Client: The target is cytidine deaminase from Halorubellus: MDDEELIEAARDVQSEAYVPYSEYRVGAALETADGEVYVGCNLENANYSNSLHAEEVAVAEALKDGHREFAVVAVSSGNRDAVTPCGMCRQTLAEFCDEDFRVLCDAGEDGIREHRLGDLLPETIGPETLGK

My starting antibody Fv is: VH: EVQLVESGGGLVQPGRSLRLSCAASGFTFSKHSMHWVRQVPGKGLEWVSGIVAIDDTTGYVKSVKGRFTISRDNAKNSLYLQMNSLRAEDTALYYCVKVSVDYPIPDYFDSWGQGTLVTVSS VL: DIQMTQSPSTLSASVGDRVTITCRASQSIYDLLAWYQQKPGKAPKFLIYKSRSSHRGTPSRFSGSGDGTEFSLTISSLQPDDFATYYCLENVNLIRTFGQGTKVEIK

The two are predicted to dock like this:
């Protein structure tokens, strides 16, 4: 799946998000090393610290099918503002992904903003940046 | 039974301030995002502002940004709208609105108050 | 910013008529659209969510359809209680946008 198709998959899945407490939809599309794609959207509960983030849901779907190696993740928010994964999501990705893992962020009209996971991890500024 | 009761409206001159309140009951207030929606009499609905339940993230329609401030007090089950630098175009009936949290209809405006009228006139 | 264009602005109809109201979004809102009914002097009443799903208490003659940018509300057989103004609302995120409204009047 090319990068634009992966972003579109992330866009589409966010419509199913359960976000009554934040009103902030996020979708994710994760491609495995062998080219399979898994999607996830955020799931909130009344104990906000236990909410599931879109990226983690996508990882869980891939794990359920036996995948352990991943190539790229695309993330889209409802306002398409190039939101990166939160610090928790970066740490979860880091359990399975090396520093060269590609993170694609939907910037809407500005296109796709690409990061490497290694560039995001040394800067744990993002717990408050994502997950909202 | 969900109840939302707005107050604080009235007649005020341009440039002045008002503070609207909404007293909520019949649900766990702190778990619900809350919004203000206004309507010029005889005209359409306009979303004004919202405040989410999970944190203090707020949003505003462009015409009021910088002039209006939404806030909540969960201990008092109350929603507020501080309206500064009022203009004639802010004249409207202001509704307090609750967002649903229950499956299958989360994230929708499911309950509305009766509104409080704000008239901005010389 | 998402803009919602609702049409027609006013619709005259008779009891028993089939009525269709349309709403267009400036960008895809997926199926994240709600419909509200408002009678004079009353707060809006929630009818339809997620484009086509009925809120409890919504009469079965009301149905919604659409996905992406084009949406409609249909009243299959207009009843006297249905003469009101109808609004669509995009429900993507915190910031919401209403359509301008469609007034359904007695012919």
């Amino acid at each position: 799946m090319d990068d634009e198709e992966l972003i579109e998959a992330a866009r589409d899945v966010q419509s199913e998000a359960y976000v009554p407490y934040s009103e902030y939809r996020v979708g994710a599309a994760l491609e495995t090393a062998d080219g399979e794609v898994y999607v996830g959207c955020n799931l909130e509960n009344a104990n906000y610290s236990n909410s599931l983030h879109a990226e983690e849901v996508a990882v869980a779907e891939a794990l359920k099918d036996g995948h352990r190696e991943f190539a790229v993740v695309a993330v889209s928010s409802g306002n398409r503002d190039a939101v990166t994964p939160c610090g928790m999501c970066r740490q979860t990705l880091a359990e399975f992904c090396d520093e060269d893992f590609r993170v694609l962020c939907d910037a809407g009209e500005d296109g796709i903003r690409e990061h490497r996971l290694g560039d995001l991890l040394p800067e744990t500024i993002g717990p408050e940046t994502l997950g909202k | 039974e969900v109840q939302l009761v707005e107050s604080g409206g009235g007649l005020v001159q341009p440039g002045r301030s008002l503070r609207l309140s909404c007293a909520a009951s019949g649900f766990t207030f702190s778990k619900h995002s809350m919004h203000w929606v206004r309507q010029v009499p005889g005209k359409g609905l306009e979303w004004v502002s919202g405040i989410v339940a999970i944190d203090d993230t707020t949003g505003y329609v462009k015409s009021v940004k910088g002039r209006f401030t939404i806030s909540r007090d969960n201990a008092k089950n109350s929603l507020y709208l501080q309206m500064n630098s009022l203009r004639a175009e802010d004249t409207a009936l202001y509704y307090c609105v609750k967002v649903s949290v229950d499956y299958p209809i989360p994230d929708y405006f499911d309950s509305w108050g009766q509104g409080t009228l704000v008239t901005v006139s010389s | 910013d998402i803009q919602m264009t609702q049409s027609p602005s006013t619709l005259s109809a008779s009891v028993g008529d089939r009525v269709t109201i349309t709403c267009r979004a400036s960008q895809s809102i997926y199926d994240l659209l709600a419909w509200y009914q408002q009678k004079p002097g009353k707060a809006p009443k929630f009818l339809i969510y997620k484009s086509r799903s009925s809120h409890r208490g919504t009469p079965s003659r009301f149905s919604g359809s659409g996905d992406g940018t084009e949406f409609s509300l249909t009243i299959s057989s207009l009843q006297p209680d249905d003469f009101a103004t109808y609004y669509c609302l995009e429900n993507v995120n915190l910031i919401r946008t209403f359509g301008q409204g469609t007034k359904v009047e007695i012919k």

How does it sit?

Consultant: Every structure here is computed, and every verdict on binding comes from a prediction, not a measurement. Numbering is sequential along each chain.

The VH loops cover the target loop from Tyr18 to Glu23 and reach Ala46 and Tyr48. Target Glu23 hydrogen-bonds to VH Ser33 and His35 and forms a salt bridge with VL Arg96. CDR-L1 lies against the target's helical residues from Arg11 to Ser15, while CDR-L3 meets Arg25 and Gly78. This design is our first template, the design to beat.

Client: What happens to binding in the VH Ser33 to Asn variant?

Consultant: It likely goes down. Ser33, in CDR-H1, hydrogen-bonds to target Glu23 and rests against it. Asn can donate hydrogen bonds too, but this variant has no reliable pose, so the cause is unclear.

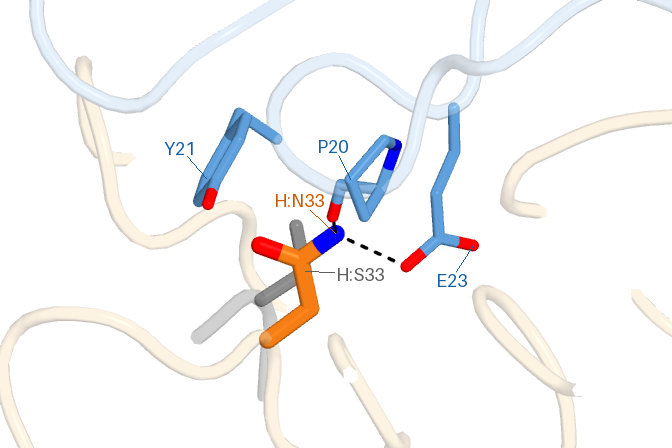
VH Ser33 to Asn near target Pro20, Tyr21 and Glu23, with the old side chain gray, the new one orange and target residues blue. In every panel, a dashed line is a polar contact in that particular model; the discussion ignores those that don't recur across predictions.

Client: Sort VL Leu32 to Tyr with VL Val92 to Ile into a bin: stronger binder, weaker binder or no change.

Consultant: Weaker binder, by prediction. Leu32 in CDR-L1 lies against target Ser15 and Arg25. Val92 in CDR-L3 touches target Gly78, and its backbone hydrogen-bonds to Arg25. Both replacements add bulk, but without a trustworthy pose neither can be singled out.

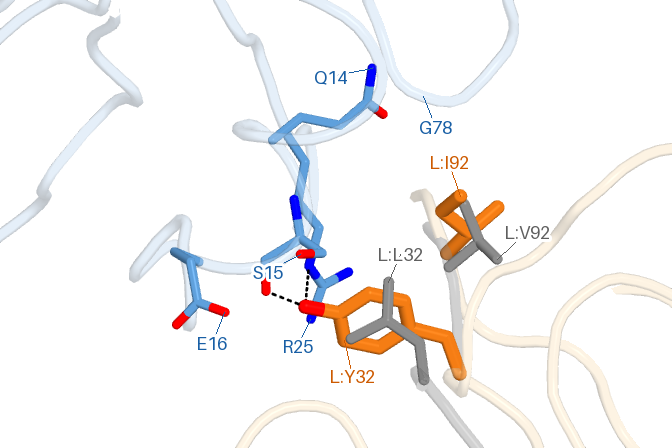
VL Leu32 to Tyr and Val92 to Ile near target Ser15, Arg25 and Gly78.

Client: Is the VL Asn93 to Glu variant worth pursuing for binding?

Consultant: No, it is predicted to bind worse. Asn93 in CDR-L3 only grazes target Glu23, Gly78 and Asn79. A negative charge near Glu23 could be unwelcome, though the new placement is uncertain.

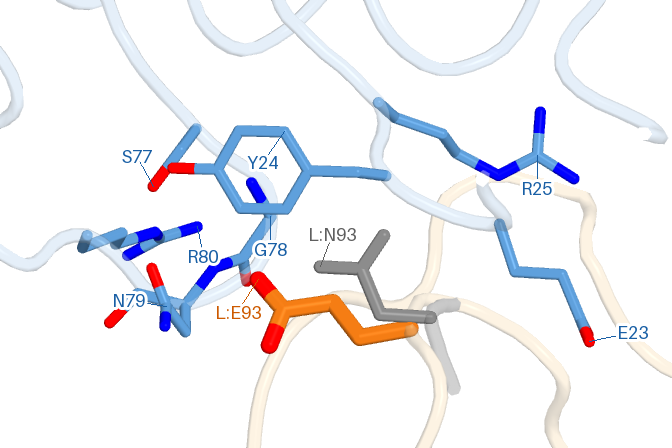
VL Asn93 to Glu, overlaid on the template's pose, near target Glu23, Gly78 and Asn79.

Client: Judge VL Tyr30 to Pro with VL Leu32 to Ala: does binding drop?

Consultant: Yes, it is expected to drop. Tyr30 in CDR-L1 covers target Arg11, Asp12, Gln14 and Ser15 and hydrogen-bonds to Arg80. Shrinking it and Leu32 together may leave too little against the helix, and Pro restricts the backbone. No dependable pose confirms this.

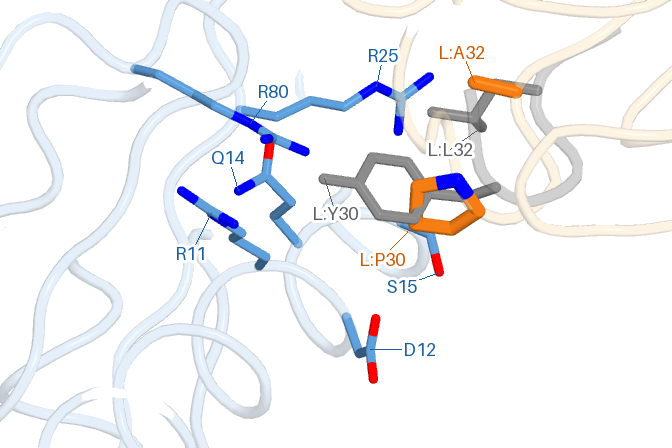
VL Tyr30 to Pro and Leu32 to Ala near target Asp12, Ser15, Arg25 and Arg80.

Client: I need a binder at least as good as the template. Does VL Asn91 to Asp clear that bar?

Consultant: No, its predicted binding falls short. Asn91 in CDR-L3 just brushes target Arg25. An acid beside arginine sounds attractive, but the variant's pose is unresolved and the contacts don't explain the loss.

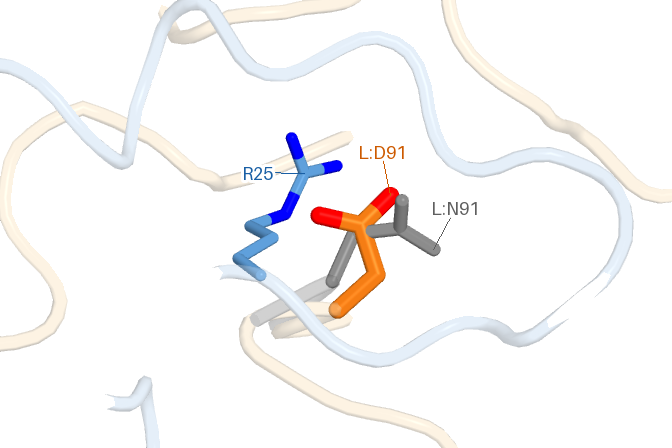
VL Asn91 to Asp, overlaid on the template's pose, near target Arg25.

Client: What happens to binding with VL Asn93 to Gly?

Consultant: It likely goes down, with no firm pose to inspect. Gly removes the side chain and loosens the backbone. Since Glu also loses here, the neutral amide may matter more than its faint contacts suggest.

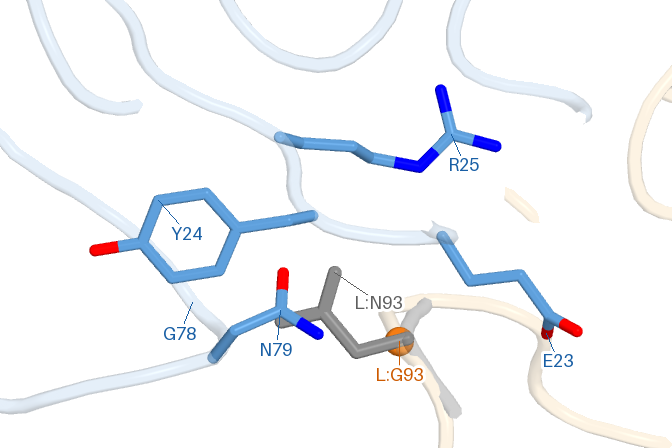
VL Asn93 to Gly near target Glu23, Gly78 and Asn79.

Client: Which bin takes VH Pro106 to Val with VL Asn91 to Met?

Consultant: Predicted weaker binder. Pro106 in CDR-H3 rests on target Tyr18, and Val lacks its backbone constraint. Met puts a longer, nonpolar chain near target Arg25. The pose is uncertain, and either mutation could be responsible.

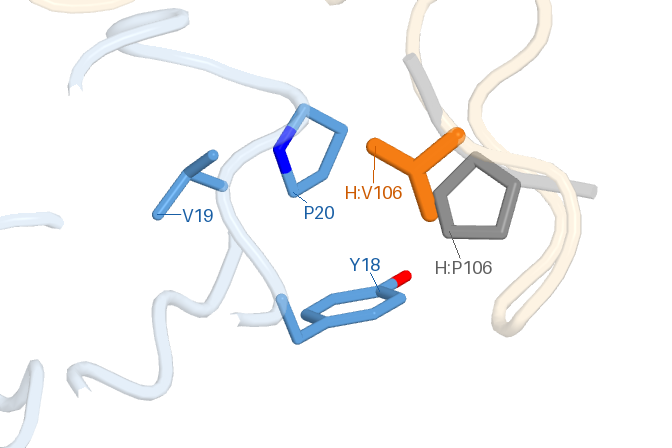
VH Pro106 to Val, overlaid on the template's pose, near target Tyr18, Val19 and Pro20.

Client: Is VL Tyr30 to Ile worth pursuing?

Consultant: Yes, it is predicted to bind better, and it becomes the template. Ile keeps contact with target Asp12 and Ser15 but gives up Arg11, Gln14 and the hydrogen bond to Arg80. Those losses don't explain a gain. Perhaps a compact, branched side chain sits more comfortably on the helix than the large ring, without Pro's backbone restriction.

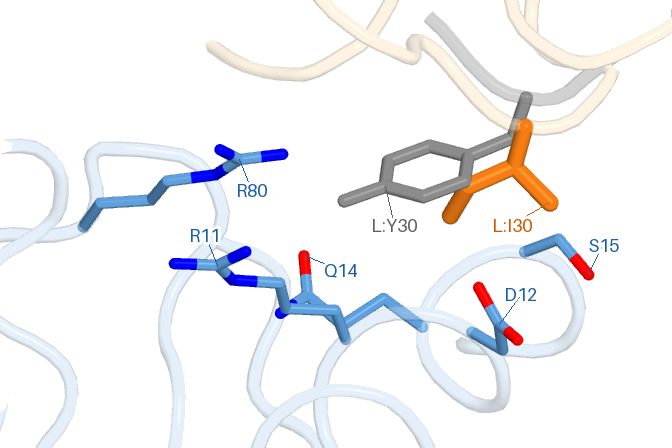
VL Tyr30 to Ile near target Arg11, Asp12, Gln14, Ser15 and Arg80.

Client: Judge VH Pro106 to Glu with VL Arg96 to Lys: does binding drop?

Consultant: Yes, the predicted drop is large, and no credible pose emerges. Glu puts a charge where Pro meets target Tyr18. Lys keeps the charge of Arg96 in CDR-L3 but lacks the flat guanidinium group that pairs well with target Glu23. Either could hurt.

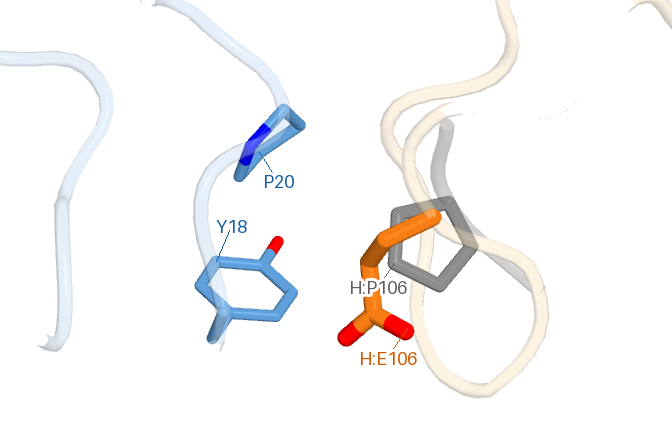
VH Pro106 to Glu, overlaid on the template's pose, near target Tyr18 and Pro20.

Client: Does VH Pro106 to Asn with VL Leu32 to Arg at least equal the template?

Consultant: Yes, it roughly matches it in the predictions, so the template stays. Asn106 still rests on target Tyr18. Arg32 keeps Leu's contacts and hydrogen-bonds to the backbone of target Ser15, but brings positive charge close to target Arg25. Elsewhere, VL Asn93 gains a hydrogen bond to the target's Gly78 backbone, and VH Val101 loses target Tyr21. These effects may cancel.

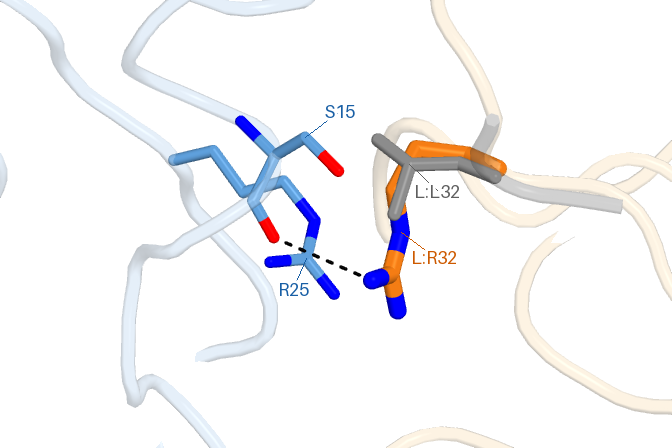
VL Leu32 to Arg near target Ser15 and Arg25.

Client: What happens to binding with VH Val101 to Arg?

Consultant: It likely stays put, and we keep Val. This CDR-H3 residue lies on target Pro20 and Tyr21. Arg preserves both contacts and hydrogen-bonds to Tyr21, while VL Asn93 again reaches the target's Gly78 backbone. The new bonds may only repay the cost of ordering a long, charged side chain.

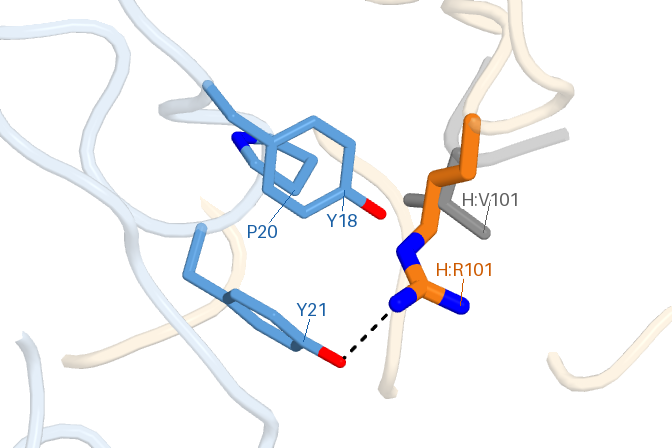
VH Val101 to Arg near target Tyr18, Pro20 and Tyr21.

Client: Sort VH Ser33 to Val with VL Leu32 to Tyr: stronger, weaker or no change?

Consultant: Much weaker, by prediction, and without a settled pose. Val cannot replace Ser's side-chain hydrogen bond to target Glu23. However, Tyr32 appears in an earlier losing pair too, so its ring may share the blame.

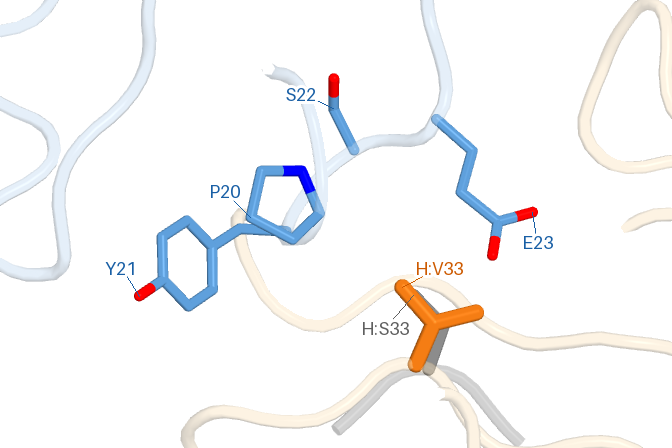
VH Ser33 to Val near target Pro20, Tyr21, Ser22 and Glu23.

Client: Is VH Ser33 to Tyr with VH Val52 to Leu worth pursuing?

Consultant: No, it is predicted to bind far worse. Val52 in CDR-H2 touches target Ser22 and Glu23, so both mutations enlarge residues already against Glu23. Crowding is plausible, though there is no reliable pose to show it.

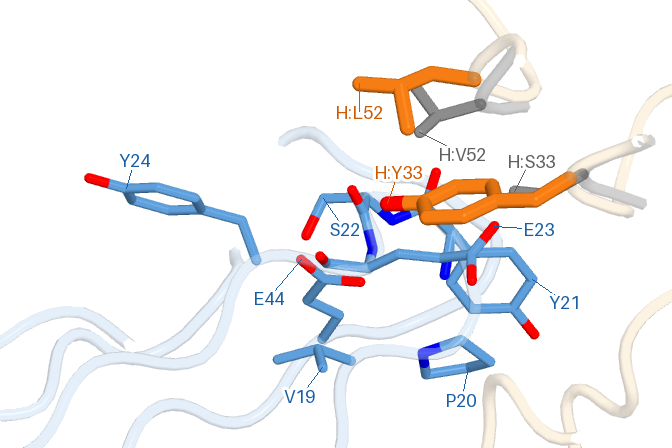
VH Ser33 to Tyr and Val52 to Leu, overlaid on the template's pose, near target Ser22 and Glu23.

Client: Judge VH Ser33 to Asn with VH Ala53 to Val: does binding drop?

Consultant: No, predicted binding climbs, and this becomes the template. Asn33 keeps the hydrogen bond to target Glu23 and adds one to the Pro20 backbone. Val53 in CDR-H2 rests on target Tyr21 as Ala does, but loses Ala's backbone hydrogen bond to it. VH Val101 also loses touch with Tyr21. Asn33 alone loses on the starting design, so any benefit from it seems to depend on Val53, VL Ile30 or both.

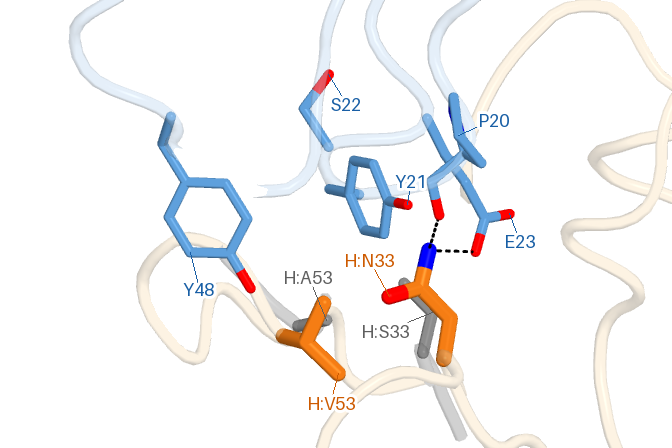
VH Ser33 to Asn and Ala53 to Val near target Pro20, Tyr21 and Glu23.

Client: Does VL Asn91 to His with VL Leu94 to Pro at least equal the template?

Consultant: Yes, it is predicted to about match it, so the template stands. His91, like Asn, only skims target Arg25. Leu94 in CDR-L3 touches target Glu23 and shares a backbone hydrogen bond with it. Pro, which has no backbone NH, meets Tyr24 and Asn79 instead. VL Val92 loses target Arg25 and Gly78, and VL Lys50 loses Ser15. The loop appears to tolerate some rearrangement.

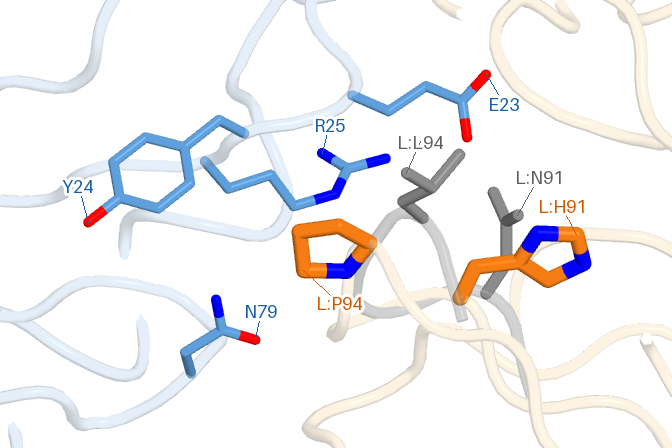
VL Asn91 to His and Leu94 to Pro near target Glu23, Tyr24, Arg25 and Asn79.

Client: What happens to binding with VH Tyr103 to Pro and VH Asp107 to Leu?

Consultant: It likely goes up, making this the template. Both sit in CDR-H3. Tyr103 has no consistent contact, whereas Pro103 rests on target Tyr18. Asp107 touches target Val19 and forms a salt bridge with Arg25. Leu gives up the bridge and lies across Val19, Pro20 and Glu23. VL Asn93 gains contact with target Asn79, while VL Leu94 loses its backbone bond to Glu23. Nonpolar packing may outweigh the lost polar contacts, though the credit belongs to the pair.

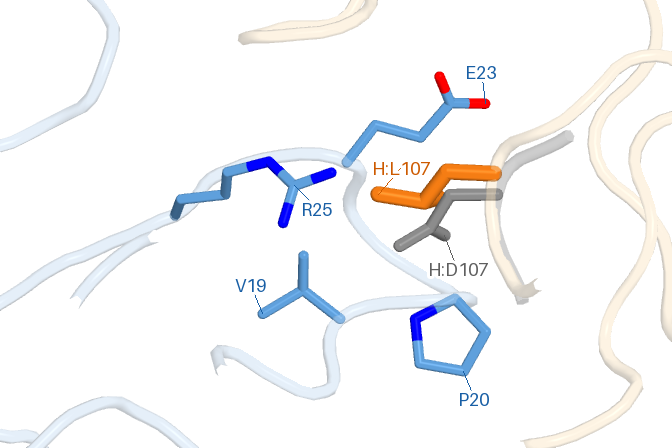
VH Asp107 to Leu near target Val19, Pro20, Glu23 and Arg25.

Client: Which design comes out best overall?

Consultant: That one, with VL Ile30 and VH Asn33, Val53, Pro103 and Leu107. It is predicted to bind far better than the start, and its modelled interface is confident. Its sequence is: VH: EVQLVESGGGLVQPGRSLRLSCAASGFTFSKHNMHWVRQVPGKGLEWVSGIVVIDDTTGYVKSVKGRFTISRDNAKNSLYLQMNSLRAEDTALYYCVKVSVDPPIPLYFDSWGQGTLVTVSS VL: DIQMTQSPSTLSASVGDRVTITCRASQSIIDLLAWYQQKPGKAPKFLIYKSRSSHRGTPSRFSGSGDGTEFSLTISSLQPDDFATYYCLENVNLIRTFGQGTKVEIK

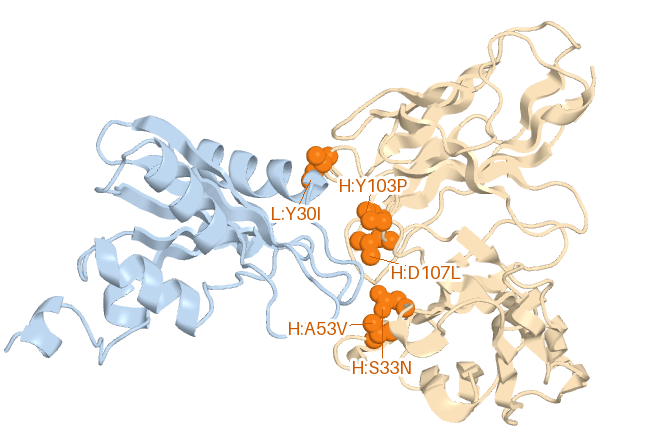
The whole final complex, with the target pale blue, the binder pale orange and the side chains that differ from the start as orange spheres.

Client: So what does this target want from a binder?

Consultant: The predictions favor surrounding target Glu23 with polar partners: VH Asn33 alongside Val53, VH His35 and the positive VL Arg96. Over the target's Tyr18 to Ser22, they favor mostly nonpolar side chains: VH Val52, Val53, Ile54, Val101, Pro103, Pro106 and Leu107.

Against the helix, they favor aliphatic VL Ile30 and Leu32, with VL Lys50 pairing with target Glu16. In CDR-L3, they favor keeping Asn93, which ends up hydrogen-bonded to target Gly78 and Asn79, while the backbone at 91 and 92 holds target Arg25.

They disfavor Asp at VL 91 and Glu or Gly at VL 93. On evidence from pairs only, also avoid Val or Tyr at VH 33, Tyr at VL 32, shrinking VL 30 and 32 together, and combining VH Glu106 with VL Lys96. Added hydrogen bonds do not guarantee better predicted binding, and a mutation that loses alone can still belong in a stronger combination.